Side-chain replacements in a minibinder for a Sel1 repeat protein

Our target is a Sel1 repeat family protein from Methanomassiliicoccales.

Here is the target sequence: MPRIGDARSCIILGRMYWSGDGVPRDISFARALYYSAEISDDPSAVREMARMYEEGDCSTEDPVRARELMLRADELEIAALRKTERGKAAAE

And here is the starting binder: SVEDYIDQLVNLIEDPEIRERVREKARELMEKGSVSPEDVKEFVRSFEEGASLKDQLIISMIGELIRAFKKEGESPAVREKARRIVEFMKEFQ

Modelled complex:
């Protein structure tokens, strides 16, 4: 069962409400679910949202937003690698 | 203030019983020394059985905003994040 607290699950739920797959169609709620995923700290979810903006799957095509999200996903991945290498004490 | 934006998000919760429980638990999060991603997940999960998916989404946004506030305080970045979240979520009421 997709969970709201998980960014990837929000994309899955967003797609369901966007198309009305198993739920009454609700474009407004689908866009809110997508928004939750794009502002998350999950780089795979952010990168998926970037692709969706590029293709217009969640709104009118927005390549500027797509590029911003791709860059942010890269930053999240780099930050995660640095945190692992330095340990939690160095992050203080 | 970020606290004012959090209050606005709480008021968007449709179910009044859920809304008041969220207000109480959000206050508890604000009182913690720090708020981790796991704390936010636990916060959201405590409403999973009783809250609608729409209310759960608002609750998730409250948790993430509180985490940002506990990390950075009233920084311009956190205030802007709070403002954007509130404006966006009001659009979907």
């Amino acid at each position: 069962m997709p969970r709201i607290g998980d960014a990837r699950s929000c994309i899955i739920l967003g797609r369901m409400y966007w198309s009305g797959d198993g739920v009454p169609r609700d474009i407004s709620f689908a866009r809110a679910l997508y928004y939750s995923a794009e502002i998350s700290d999950d780089p795979s979810a952010v990168r998926e949202m970037a692709r969706m903006y590029e293709e217009g799957d969640c709104s009118t095509e927005d390549p500027v937003r797509a590029r911003e999200l791709m860059l942010r996903a890269d930053e999240l991945e780099i930050a995660a690698l640095r945190k692992t290498e330095r340990g939690k004490a160095a992050a203080e | 203030s970020v606290e004012d934006y959090i209050d606005q998000l709480v008021n968007l919760i449709e179910d009044p019983e859920i809304r008041e429980r969220v207000r109480e638990k959000a206050r508890e999060l604000m009182e913690k020394g720090s708020v981790s991603p796991e704390d936010v997940k636990e916060f959201v999960r405590s409403f999973e059985e009783g809250a609608s998916l729409k209310d759960q989404l608002i609750i998730s946004m409250i948790g993430e905003l509180i985490r940002a506030f506990k990390k950075e305080g009233e920084s311009p970045a956190v205030r802007e994040k709070a403002r954007r979240i509130v404006e966006f979520m009001k659009e979907f009421q």

Every structure and every change in binding we discuss is a prediction, and none has been measured.

We begin with K25R, under which the predicted affinity of this binder hardly moves. Position 25 sits in the binder's second helix, and neither lysine nor arginine makes a steady contact with the target from there. We keep the starting design.

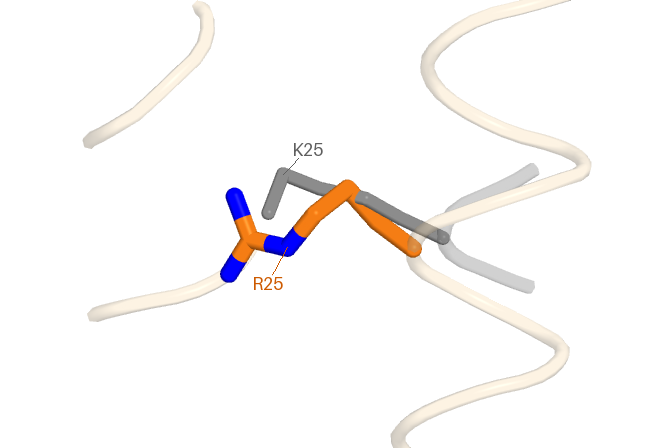
K25R, with the old side chain in gray and the new in orange; target residues, blue in these close-ups, are too distant to appear here. Each close-up shows one of several predicted models, with close polar atoms joined by dashes; the text follows the consensus of the predictions, so the two can differ.

Introducing F92Y into the binder leaves its predicted affinity about the same. Near the end of the fifth helix, phenylalanine rests against target S28 and R31. Tyrosine keeps S28 and trades R31 for F29 and A32, while binder L53 loses touch with target Y17. The contacts shift without a clear gain, so F92 stays.

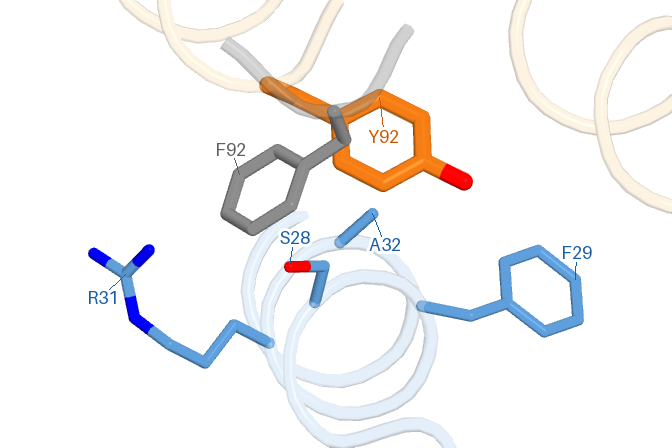
F92Y with target S28, F29, R31 and A32.

Following I85Y, the computed affinity drops sharply from that of the best design so far. Both residues reach from the fifth helix to target I39. With tyrosine, though, binder M61 comes away from target S36 and I39, and binder K54 loses its salt bridge to target D26. The larger ring may be wedging the surfaces apart.

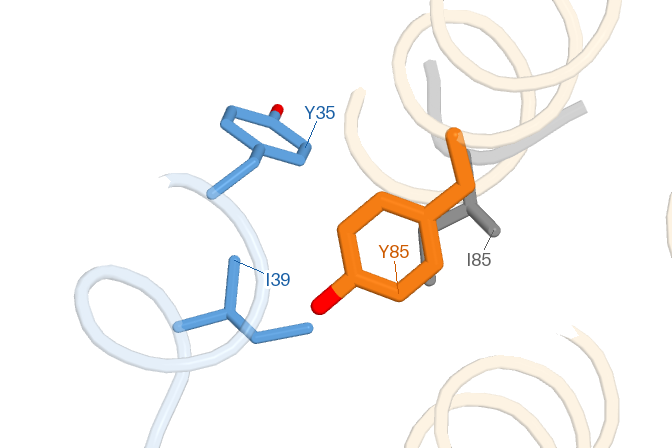
I85Y with target Y35 and I39.

The thing to know about I85A is that it greatly strengthens the predicted interaction. Alanine gives up the contact with target I39 and only grazes Y35, but its neighbors gain. Binder K81 now lies against I39 and forms a hydrogen bond involving the backbone with Y35, and binder R84 also settles against Y35. Taken with the tyrosine result, this suggests that a small residue lets the fifth helix seat more closely. We carry I85A forward.

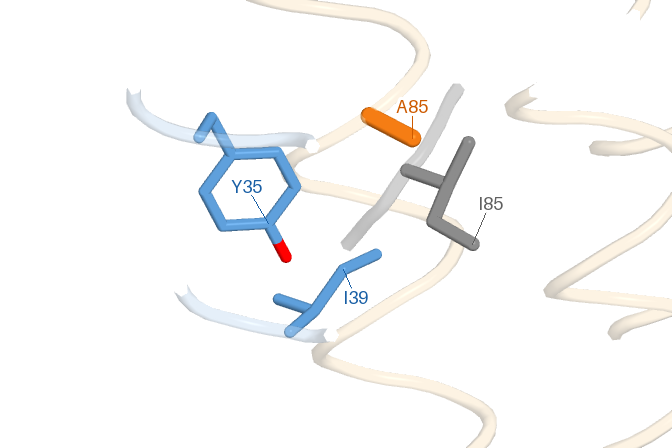
I85A with target Y35 and I39.

Under F88Y, the modelled affinity stays about where it is. Either ring, projecting from the fifth helix, lies against target R31, A32 and Y35. The added hydroxyl appears to be tolerated without contributing anything, and we keep F88.

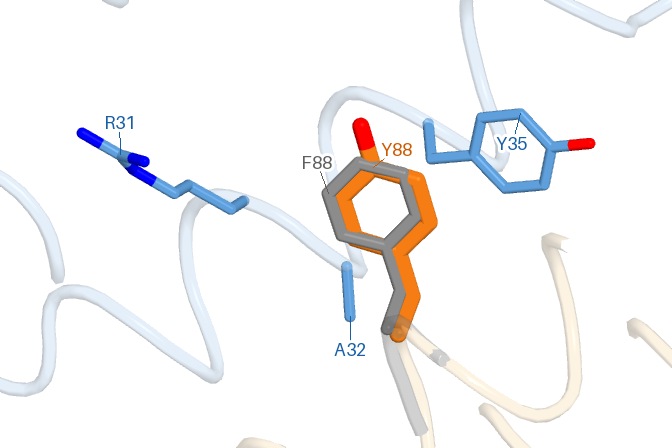
F88Y with target R31, A32 and Y35.

Introducing E80L greatly decreases the predicted affinity. Glutamate and leucine alike only brush target Y35 from this spot in the fifth helix, so the contacts do not explain the loss. E80 stays.

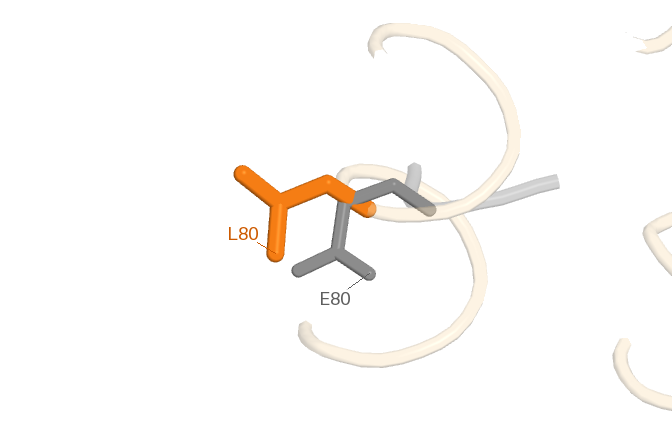
E80L, with no target residue near enough to be drawn.

Computed affinity following K81Y falls far below that of the best design so far. One position along the same helix, lysine supplies the hydrogen bond to target Y35 and the contact with I39. With tyrosine, the binder has no reliable predicted placement, so we cannot say which contacts survive.

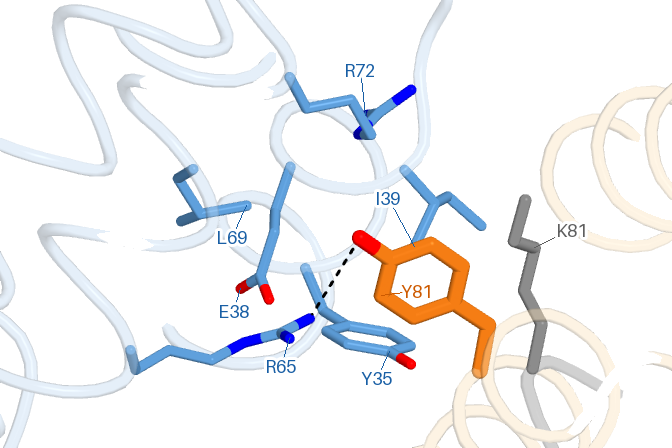
K81Y with target Y35, E38, I39, R65, L69 and R72.

As for K81F, it greatly weakens the predicted interaction. Again the placement is uncertain. Since phenylalanine has no hydroxyl, the likelier problem in both designs is a rigid ring where a slender, flexible chain fits against target Y35 and I39. We keep K81.

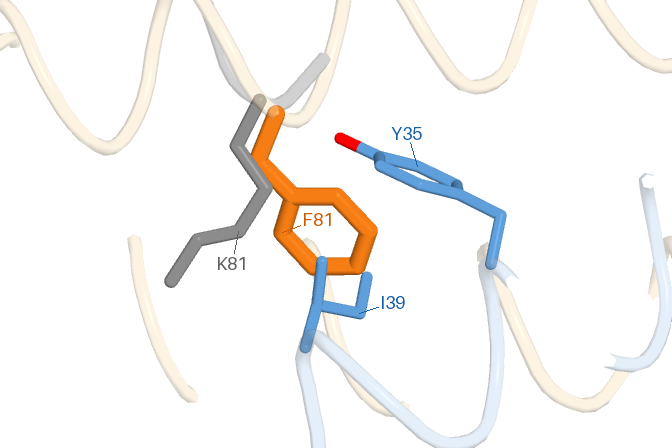
K81F, laid onto the earlier design's pose, with target Y35 and I39.

Under R67K, predicted affinity is essentially unchanged. Arginine, in the binder's fourth helix, forms a salt bridge with D41 in a target loop, whereas the shorter lysine only just reaches it. That particular bridge seems dispensable, at least while the positive charge remains. R67 stays.

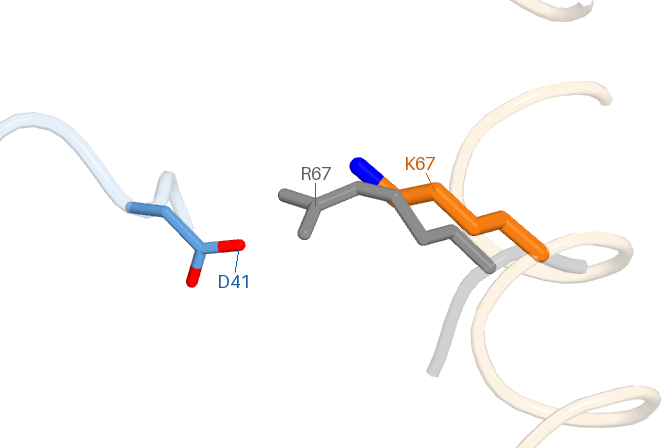
R67K with target D41.

Putting L57V into the binder decreases its computed affinity. From the fourth helix, leucine fits into a hydrophobic patch made of target I4, F29, A32 and L33. Valine touches the same residues, but binder K54 loses target D26 and F29, and binder F88 loses A32. New contacts elsewhere, including a hydrogen bond from binder S60 to target S36, do not compensate. Valine probably fills the patch less well, and it is also less at home in a helix. We keep L57.

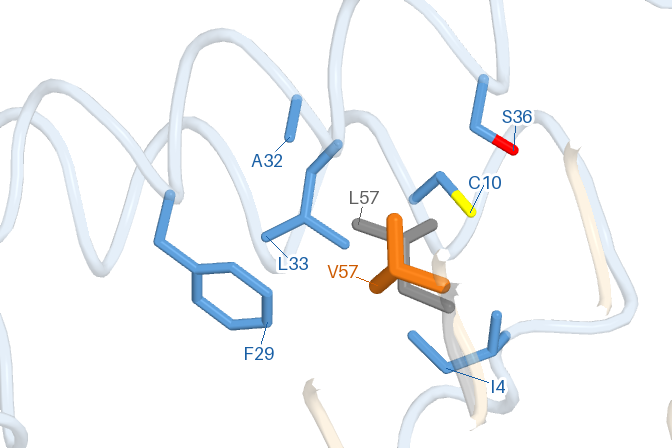
L57V with target I4, C10, F29, A32, L33 and S36.

Predicted affinity following L53I is roughly maintained. Here, one turn earlier in the fourth helix, leucine contacts target I4. Isoleucine keeps I4 and adds L13 and F29, and binder R84 picks up a salt bridge to target E38. Extra contacts need not mean a better design, and L53 stays.

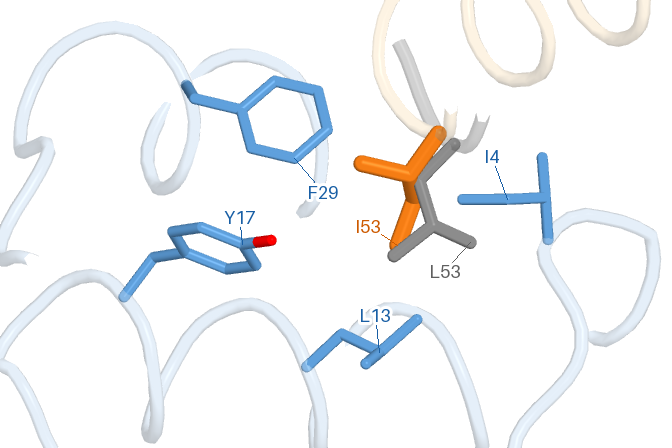
L53I with target I4, L13, Y17 and F29.

What matters about K54F is that it greatly weakens the modelled interaction. Lysine does two jobs from the fourth helix: its charged tip pairs with target D26, and its hydrocarbon stem rests on F29. Phenylalanine cannot form the salt bridge and finds no steady contact of its own. Farther away, binder M61 loses target I39, and binder M89 and F92 lose A32. The site appears to suit a long, positively charged residue, so we keep K54.

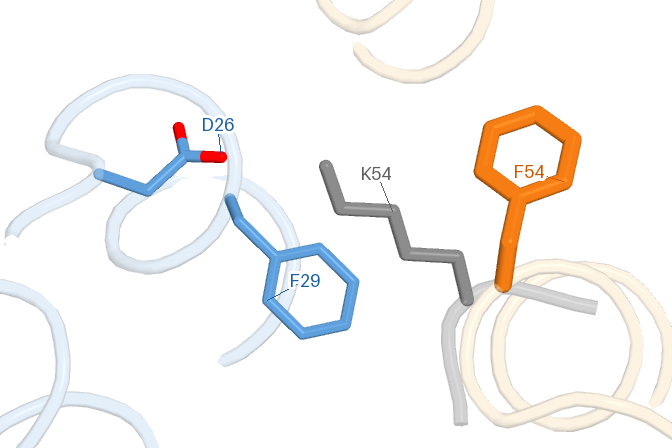
K54F with target D26 and F29.

Under E64L, the predicted affinity moves upward. In the best design so far, this fourth-helix glutamate has no steady partner, and in the starting design it sat near the like charge of target D41. Leucine nestles against target S36 and I39, while binder P37 gains contact with target D41 and binder R45 with target R3. The benefit plausibly comes from covering a partly hydrophobic surface while removing a poorly placed charge. We carry E64L forward alongside I85A.

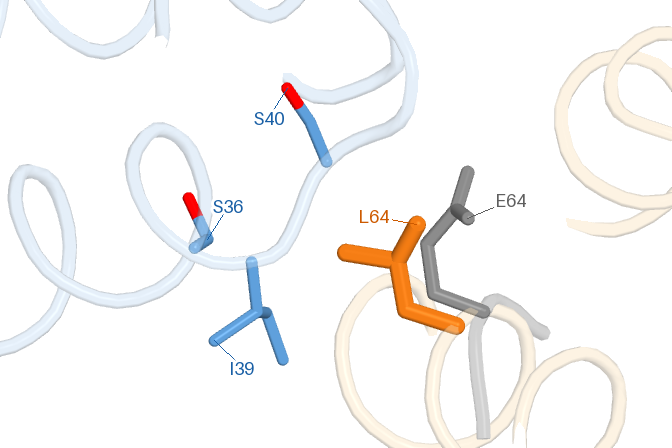
E64L with target S36, I39 and S40.

Introducing R84Y lowers the computed affinity. Arginine in the fifth helix lies against target Y35, close to the like charge of target R65. Tyrosine removes that charge and keeps the Y35 contact, but binder K54 loses target D26 and F29, and binder R45 loosens from target R3. The ring may shift how the whole binder sits. R84 stays.

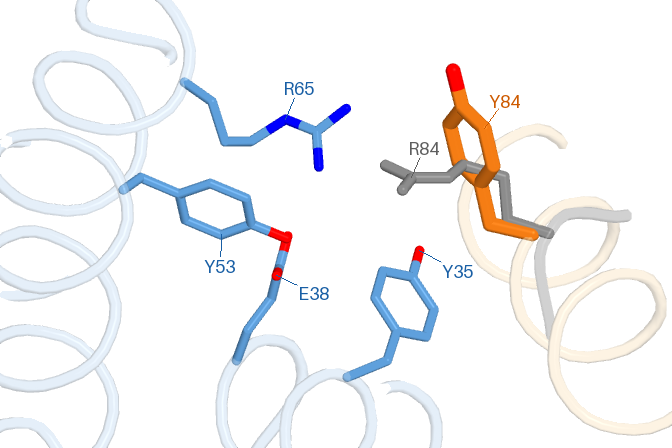
R84Y with target Y35, E38, Y53 and R65.

With the best design so far as reference, predicted affinity following L53M decreases. Leucine by now touches target I4 and F29. Methionine keeps F29 and reaches L13 but lets go of I4, and the contacts of binder R45 with target R3 and binder M61 with target I39 also go. Leucine and isoleucine both hold I4, so that contact may be the one that counts. We keep L53.

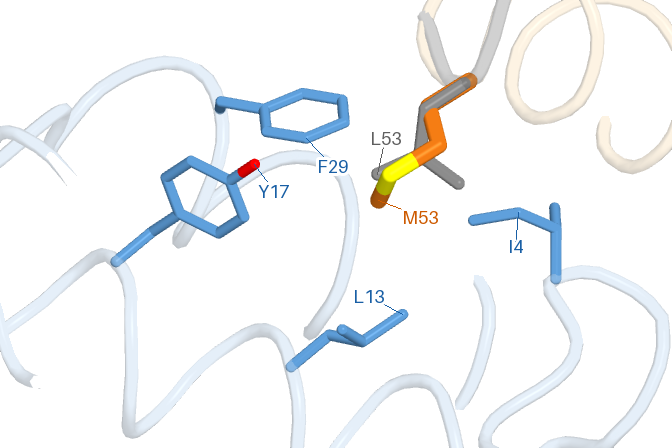
L53M with target I4, L13, Y17 and F29.

The point about F92A is that it leaves the predicted interaction much as it is. The ring at this stage covers target S28, F29 and A32, and alanine retains only F29. Other contacts rearrange, with binder M61 trading target I39 for A32 and binder R84 pairing with target E38. Since tyrosine is also tolerated, this end of the helix seems undemanding. F92 stays.

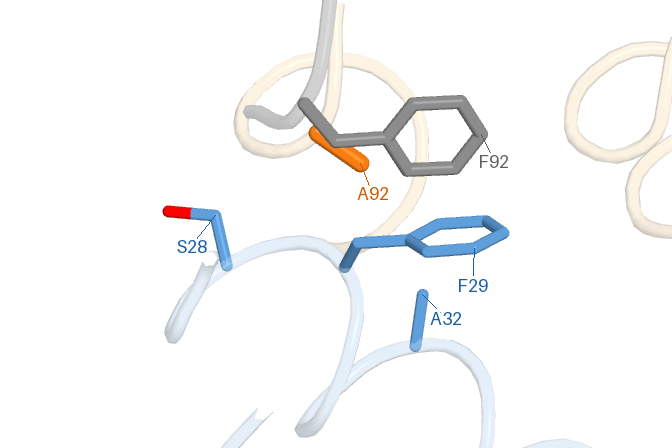
F92A with target S28, F29 and A32.

Under Q56E, the modelled affinity moves downward. Both side chains reach from the fourth helix to target I4, but with glutamate, binder V44 and R45 lose their packing against target G5 and R3, and the bridge from binder K54 to target D26 disappears. The shapes are nearly identical, so the likely cost is a charge beside a hydrophobic residue. We keep Q56.

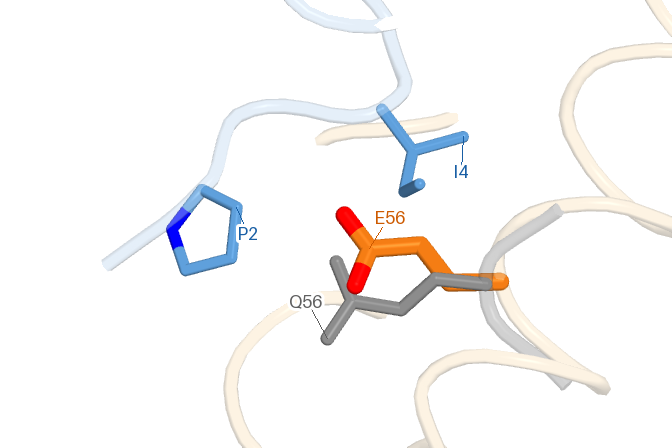
Q56E with target P2 and I4.

The best design overall is therefore I85A/E64L. It is predicted to bind far better than the starting design, and its interface is modelled with confidence.

Here is its sequence: SVEDYIDQLVNLIEDPEIRERVREKARELMEKGSVSPEDVKEFVRSFEEGASLKDQLIISMIGLLIRAFKKEGESPAVREKARRAVEFMKEFQ

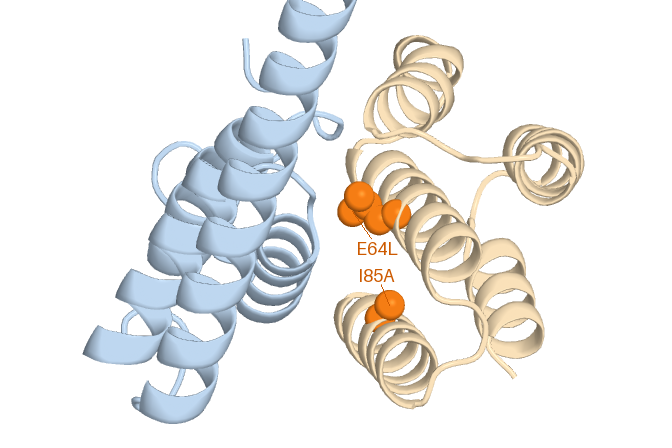
The whole final complex, with the target in pale blue, the binder in pale orange, and the changed side chains A85 and L64 as orange spheres.

So what does this target want? The predictions favor a binder whose fourth and fifth helices cover the target surface formed by I4, F29, A32, L33, Y35, S36 and I39. On the fourth helix, that means leucine at 57, leucine or isoleucine at 53, neutral glutamine at 56, and leucine at 64 working beside M61. Lysine at 54 is favored too, and its bridge to target D26 is lost in several of the designs predicted to be weaker.

On the fifth helix, the predictions favor a small residue at 85, with the flexible K81 and R84 lying against the target around Y35. Either phenylalanine or tyrosine serves at 88, and E80 is worth keeping, though we cannot say why. Binder positions 25, 67 and 92 tolerate the replacements tried. The things to avoid, on these predictions, are aromatic rings at binder positions 54, 81, 84 and 85, valine at 57, methionine at 53, and negative charge at 56 or 64.